User: The target is a PaaI family thioesterase: MAMIPRTGYRALSAIDTESLGNGQARGTVIVTEDHLNRSGIMHGGALATLADSALGRAVATALEPGQAPSTASMTMSYMASANPGDALTCMATVRKRGRQTAVVEADVVRDSDGRLIAHAVATFVIVTRRSDVIVDAEKELSPVADPA

The starting minibinder is: SNNLSAKEIILEVAGALAEFVLEKSGGDEVTLEVTIDFPPSDDISEEELLKILEEVRQSHVKSAKEEGLEELIEALEEFFKEEVEDVKEYLNS

Backbone model:
Amino acid sequence: MAMIPRTGYRALSAIDTESLGNGQARGTVIVTEDHLNRSGIMHGGALATLADSALGRAVATALEPGQAPSTASMTMSYMASANPGDALTCMATVRKRGRQTAVVEADVVRDSDGRLIAHAVATFVIVTRRSDVIVDAEKELSPVADPA
Amino acid sequence: SNNLSAKEIILEVAGALAEFVLEKSGGDEVTLEVTIDFPPSDDISEEELLKILEEVRQSHVKSAKEEGLEELIEALEEFFKEEVEDVKEYLNS
């Protein structure tokens, strides 16, 4: 049995996300050999990471400086497999922003035919206190690994 | 060396279980719906992480039953045991 694949996480770091404003974000990935499970379909962990990345980016568009989002829970609905060469787009939208939480949802679609691959709904907790003055905590957890 | 966060490990295991069920079910007519509750920080003990992974396993089993895939549950649980052993080896490497 293989360990949690390091190569898989590197391939997932190639996920591109972009803010669309108004609590919306888009994540994209082209499925390569590095994203696949042993059966030759997209690894479910890669798919979940695409969704989580887009959801987090959508929440980030709605935050004030010094606020940080953290995923509290996520419900994934896996509906279809993705294959090598597929281009996937994940559209994430904040549905409700409260003082301490945000509810966000996203669809993952295959670009070629519009097939719904997965759906995600998540609740994020928003830290709005003095936590951003804690020296080096975020720096230690998230090094600048991909500046390019 | 690999420095995976607790969140990353949870997502990987949850995704691996989901792909196992979908692969063994043989088709796209299955919708697997699973819920993951994440810890408030990545600074958690191995005991706390394994407890969360057990909850992830339970969510996958429940969803498989709802989809009429009871015949896969024994195999899913064996696969989960292997995933947990891999996580333990990773954490102690």
């Amino acid at each position: 049995m293989a360990m949690i694949p390091r190569t898989g996480y590197r391939a997932l770091s190639a996920i591109d996300t972009e803010s669309l404003g108004n609590g919306q974000a888009r994540g994209t990935v082209i499925v390569t050999e590095d994203h696949l499970n042993r059966s030759g379909i997209m690894h479910g962990g890669a798919l979940a990471t695409l969704a989580d990345s887009a959801l987090g980016r959508a929440v980030a568009t709605a935050l004030e400086p010094g606020q940080a989002p953290s995923t509290a829970s996520m419900t994934m609905s896996y509906m279809a497999s993705a294959n090598p060469g597929d281009a996937l787009t994940c559209m994430a939208t904040v549905r409700k922003r409260g003082r301490q939480t945000a509810v966000v949802e996203a669809d993952v679609v295959r670009d070629s035919d519009g097939r719904l691959i997965a759906h995600a709904v998540a609740t994020f907790v928003i830290v709005t206190r003095r936590s951003d003055v804690i020296v080096d905590a975020e720096k230690e957890l998230s090094p600048v690994a991909d500046p390019a | 060396s690999n420095n995976l966060s607790a969140k990353e490990i949870i997502l990987e295991v949850a995704g691996a279980l989901a792909e196992f069920v979908l692969e063994k079910s043989g088709g796209d007519e299955v919708t697997l719906e699973v819920t993951i509750d994440f810890p408030p920080s990545d600074d958690i003990s191995e005991e706390e992480l394994l407890k969360i992974l057990e909850e992830v396993r339970q969510s996958h089993v429940k969803s498989a039953k709802e989809e009429g895939l009871e015949e896969l549950i024994e195999a899913l649980e064996e696969f989960f045991k292997e995933e947990v052993e891999d996580v333990k080896e990773y954490l102690n490497s």

Where do they meet?

Advisor: A binder strand pairs with the target strand running from Ala72 to Tyr78. The binder's first helix lies alongside, reaching target Asp52, Tyr78 and the loop from Asn37 to His43. All structures and binding outcomes here are computed predictions, not measurements.

User: Binder Glu12 hydrogen-bonds to target His43 and rests on Ile4 and Tyr9, while binder Thr31 meets target Met79. What's the verdict on p.Glu12Phe + p.Thr31Ile?

Advisor: Favourable: predicted binding improves, making this mutant the parent, the design that further edits build on. Phe12 lies against target Ile4, Gly8, Tyr9 and His43, and Ile31 stays on Met79. Binder Glu19 switches its hydrogen bond from target Asn37 to Ser81. Both new side chains plausibly suit these partly nonpolar surfaces.

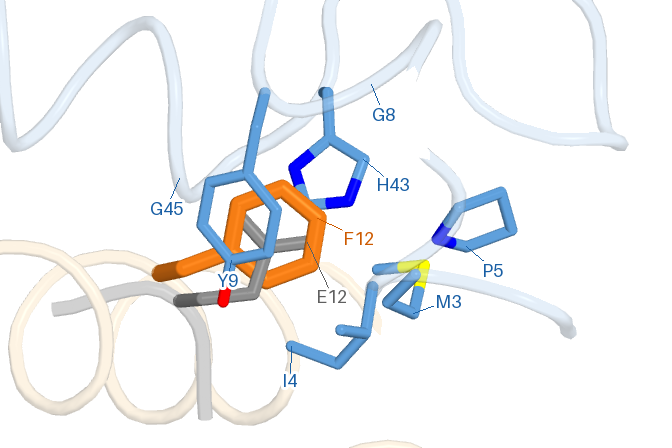
The p.Glu12Phe edit, with the old side chain gray, the new one orange, and target residues including Ile4, Tyr9 and His43 blue. The close-ups each come from a single predicted structure, whose polar contacts are dashed; the text follows the consensus of the predictions, so the two can differ.

User: What's the binding outcome of p.Glu8Ala + p.Glu83Lys?

Advisor: Glu8 grazes target Tyr9, and Glu83 grazes target Ile4. The prediction is a reduction. Ala8 has no lasting contact, while Lys83 settles against Ile4. These small contact changes don't explain the loss.

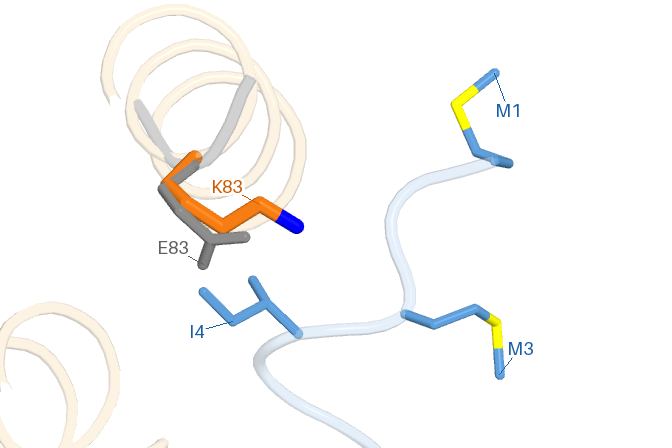
The p.Glu83Lys edit beside target Met1, Met3 and Ile4.

User: Is binding gained or reduced with p.Ile9Leu + p.Ala16Pro?

Advisor: Ile9 has no regular partner, and Ala16 skims target His43, Gly44 and Gly45. Predicted binding is greatly reduced. Leu9 brushes target Ile4 and Pro16 presses on His43, while binder Glu19 loses target Ile41 and Ser81. Proline lacks a backbone amide hydrogen and probably distorts the helix.

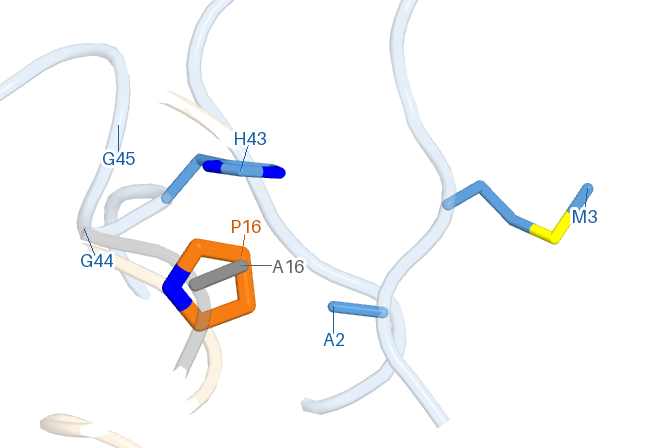
The p.Ala16Pro edit beside target His43, Gly44 and Gly45.

User: Give a verdict on p.Lys7Arg + p.Leu22Tyr: tighter, looser, or same binding?

Advisor: Lys7 forms a salt bridge with target Asp52, and Leu22 rests on target Tyr78. Binding is modelled as looser. Arg7 keeps the charge but loses the bridge, only grazing target Thr71, and Tyr22 shifts to target Ala80. Either larger side chain may fit its predecessor's place poorly.

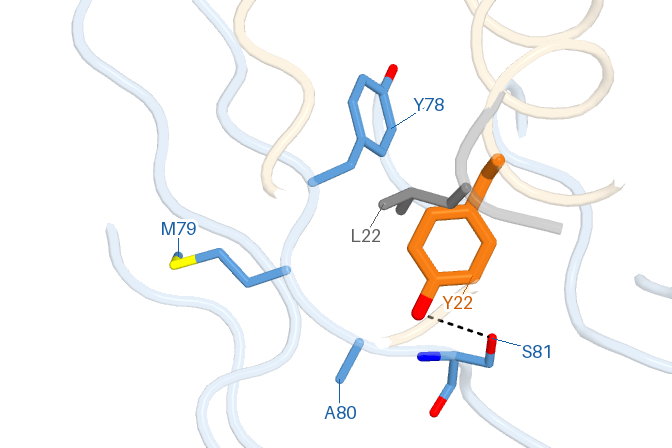
The p.Leu22Tyr edit with target Tyr78 through Ser81.

User: What's the verdict on p.Ala16Ser + p.Val34Leu?

Advisor: Ala16 skims target His43 through Gly45, while Val34 pairs with the backbone of target Met76 and contacts Tyr78. The prediction is unfavourable, with weaker binding. Ser16 and Leu34 retain those contacts, so the cause is unclear, though serine favours helices less than alanine, and leucine favours strands less than valine.

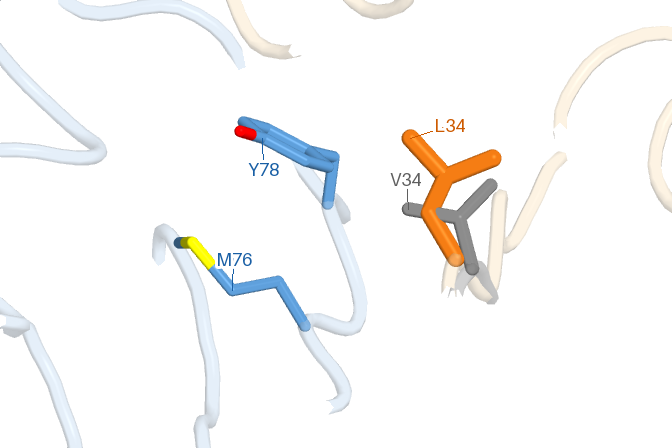
The p.Val34Leu edit beside target Met76 and Tyr78.

User: What's the binding outcome of p.Leu32Val + p.Asp86Glu?

Advisor: Leu32 pairs with the backbone of target Tyr78, and Asp86 lightly touches target Met1 and Ile4. An improvement is predicted, and both edits enter the parent. Val32 keeps the pairing and Glu86 lies against target Ala2 and Ile4, although binder Val34 loses its packing with Tyr78. Valine's strand preference or glutamate's longer reach could be responsible.

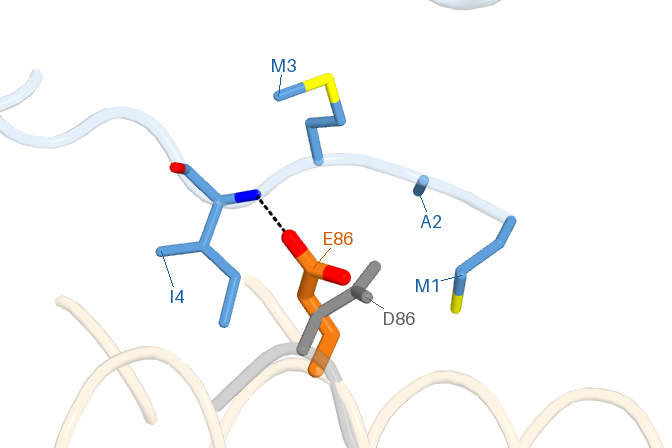
The p.Asp86Glu edit with target Met1 through Ile4.

User: Is binding gained or reduced with p.Ala16Ser + p.Glu23Asp?

Advisor: Ala16 brushes target His43 and Gly45, and Glu23 hydrogen-bonds to target Ser39. Computed binding is reduced. Ser16 keeps the same light contacts, but Asp23 loses the hydrogen bond, probably because it is one carbon shorter.

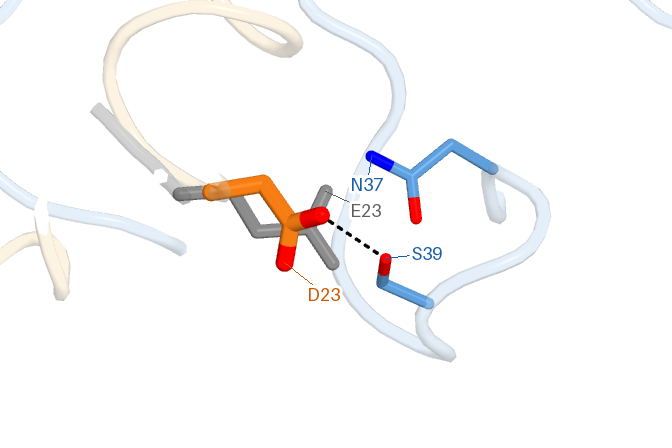
The p.Glu23Asp edit beside target Asn37 and Ser39.

User: Is binding tighter, looser, or the same with p.Asp28Gln + p.Phe38Trp?

Advisor: Asp28 makes a salt bridge with target Arg115. Phe38 covers target Thr71 through Met74 and pairs with the Ala72 backbone. Much looser binding is predicted. Neutral Gln28 gives up the bridge, and Trp38 keeps the pairing but no longer covers Ser73 or Met74. Lost charge and an oversized ring may both contribute.

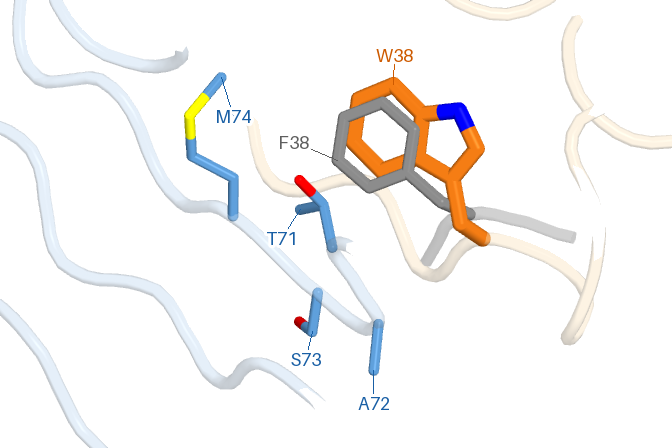
The p.Phe38Trp edit with target Thr71 through Met74.

User: What's the verdict on p.Glu19Gln + p.Glu23Asp?

Advisor: Glu19 leans on target Ile41, and Glu23 bonds to target Ser39. This is unfavourable, with weaker predicted binding. Gln19 keeps Ile41 and adds a hydrogen bond to target Ser81, but Asp23 again loses the Ser39 bond, making it the likelier cause.

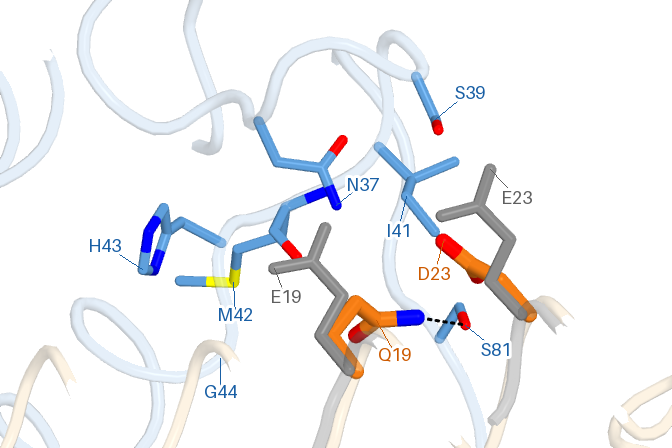
The p.Glu19Gln + p.Glu23Asp edits near target Asn37, Ser39, Ile41 and Ser81.

User: What's the binding outcome of p.Asn2Gln + p.Leu11Ala?

Advisor: Asn2 has no stable contact, while Leu11 sits against target Ala48 and Asp52. A large reduction is predicted. Gln2 reaches target Tyr9, but Ala11 only skims target Gly45 and Ala48, and binder Lys7 loses its Asp52 salt bridge. Leucine's bulk may both fill this space and support the neighbouring bridge.

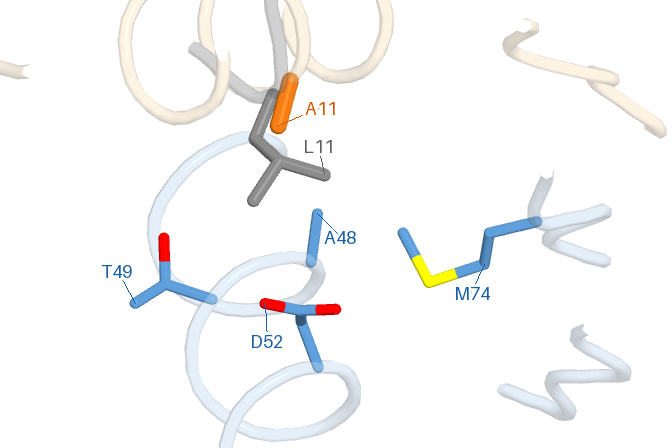
The p.Leu11Ala edit beside target Ala48, Thr49, Asp52 and Met74.

User: Is binding gained or reduced with p.Gly15Tyr + p.Glu86Tyr?

Advisor: Gly15 just reaches target Gly44, Gly45 and Tyr78, and Glu86 rests on target Ala2 and Ile4. Modelled binding is sharply reduced. Tyr15 contacts target Gly44, Ala48, Met74, Met76 and Tyr78, while Tyr86 keeps only Ile4. Despite the added contacts, a ring replacing glycine may wedge the helix out of position.

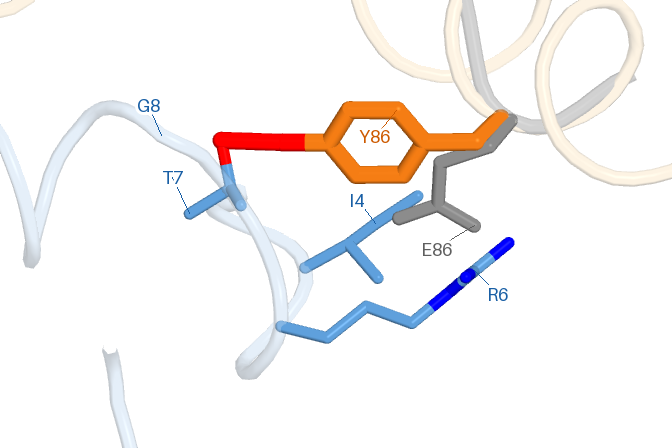
The p.Glu86Tyr edit near target Ile4, Arg6, Thr7 and Gly8, with the old binder laid onto the new pose.

User: Give a verdict on p.Leu4Asp + p.Tyr90Leu: tighter, looser, or same binding?

Advisor: Leu4 lies against target Ile4, Pro5, Thr7 and Gly8, and Tyr90 against target Arg6. Predicted binding is about the same, so the parent stays. Asp4 loses those contacts, while Leu90 keeps Arg6. The packing of this binder loop may therefore contribute little.

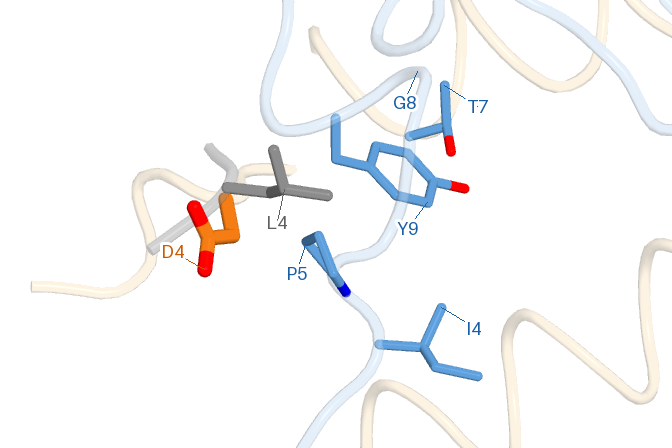
The p.Leu4Asp edit near target Ile4, Pro5, Thr7, Gly8 and Tyr9.

User: What's the verdict on p.Glu23Gln + p.Phe38Tyr?

Advisor: Glu23 bonds to target Ser39, and Phe38 spans target Thr71 through Met74. Unfavourable: weaker binding is expected. Gln23 trades Ser39 for a hydrogen bond to target Asn37 and contact with Ile41. Tyr38 loses Met74, perhaps because its hydroxyl displaces the ring.

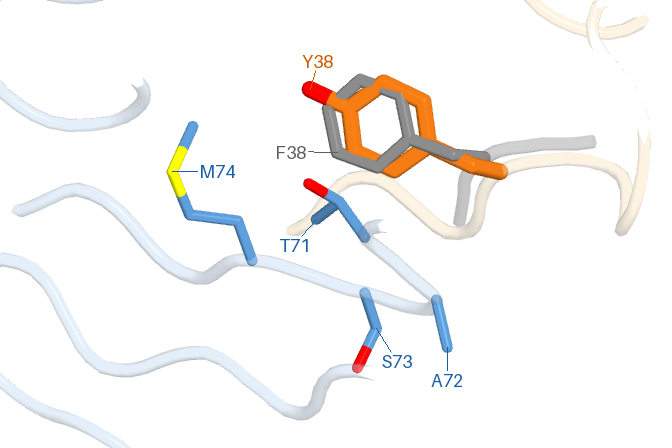
The p.Phe38Tyr edit with target Thr71 through Met74.

User: Starting from those same parent contacts, what's the binding outcome of p.Glu23Ser + p.Phe38Ile?

Advisor: A predicted reduction. Ser23 has no lasting partner, and Ile38 keeps its backbone pairing but loses target Ser73 and Met74. Both side chains seem too short to replace the originals.

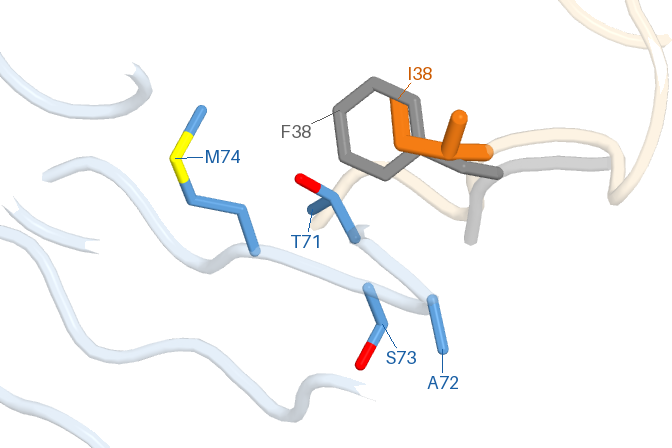
The p.Phe38Ile edit with target Thr71 through Met74.

User: Is binding gained or reduced with p.Glu19Gln + p.Phe20Asp?

Advisor: Glu19 leans on target Ile41, and Phe20 makes no consistent target contact. Predicted binding is gained, and this mutant becomes the parent. Gln19 keeps Ile41 and hydrogen-bonds to target Ser81, while binder Ile31 and Glu33 both pick up target Ser77. The added contacts may help, but Gln19 also appears in a losing mutant, and Asp20, though it has no partner, could act indirectly.

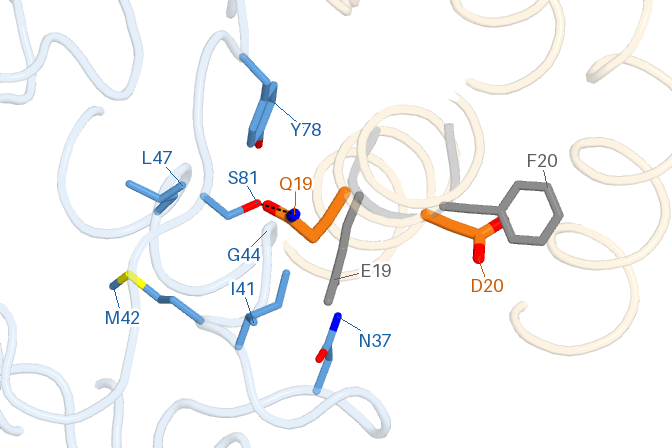
The p.Glu19Gln + p.Phe20Asp edits with target Asn37, Ile41, Tyr78 and Ser81.

User: Is binding tighter, looser, or the same with p.Glu33Asn + p.Pro40Thr?

Advisor: Glu33 lies on target Thr75 and hydrogen-bonds to Ser77, while Pro40 grazes target Ser70. The prediction is looser. Asn33 keeps the bond but loses Thr75, and Thr40 has no steady partner. A shorter side chain or a more flexible loop could account for it.

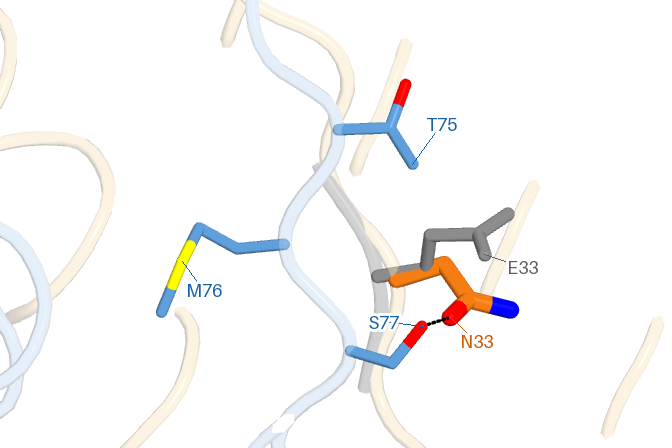
The p.Glu33Asn edit beside target Thr75, Met76 and Ser77.

User: What's the verdict on p.Ala16Val + p.Glu86Tyr?

Advisor: Ala16 skims target His43 through Gly45, and Glu86 now only brushes target Ile4. Unfavourable, with weaker computed binding. Val16 presses on His43, and Tyr86 meets target Arg6 and Tyr9, bonding to the Arg6 backbone. However, binder Gln19 and Glu23 lose their hydrogen bonds to target Ser81 and Asn37, respectively. Valine's branching may nudge the helix away.

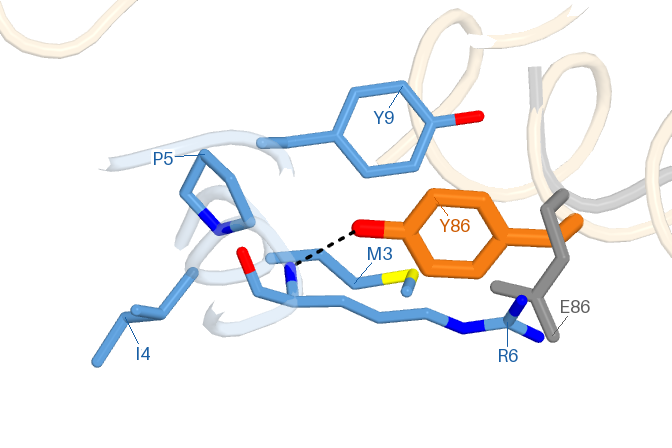
The p.Glu86Tyr edit near target Ile4, Arg6 and Tyr9.

User: Which design is best overall?

Advisor: The one carrying p.Glu12Phe + p.Glu19Gln + p.Phe20Asp + p.Thr31Ile + p.Leu32Val + p.Asp86Glu. It is predicted to bind far better than the start, with a confidently modelled interface.

Its sequence is: SNNLSAKEIILFVAGALAQDVLEKSGGDEVIVEVTIDFPPSDDISEEELLKILEEVRQSHVKSAKEEGLEELIEALEEFFKEEVEEVKEYLNS

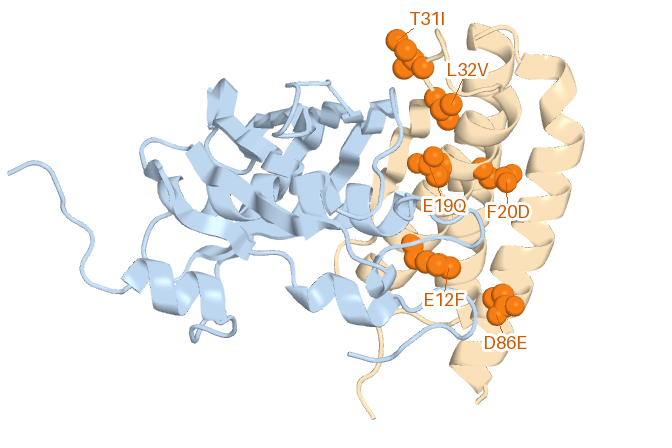
The whole final complex, with the target pale blue, the binder pale orange, and side chains that differ from the start as orange spheres.

User: What does this target want from a binder?

Advisor: The predictions favour a binder strand whose residues 32, 34, 36 and 38 pair with the backbones of target Tyr78, Met76, Met74 and Ala72. Valine appears to suit 32 and 34, glutamate 33, and phenylalanine 38, with isoleucine at 31 against target Met79.

Along the binder helix, they favour Lys7 bridging to target Asp52, hydrophobic bulk at 11 and 12, and small Gly15 and Ala16 facing the target's glycines. Long polar side chains fit 19 and 23, reaching target Ser81, Asn37 and Ser39.

They argue against bulk at 15, replacing Ala16 or Phe38, shortening 11 or 23, and removing the charge at 28. Because the edits come in pairs, each single-position preference remains an inference.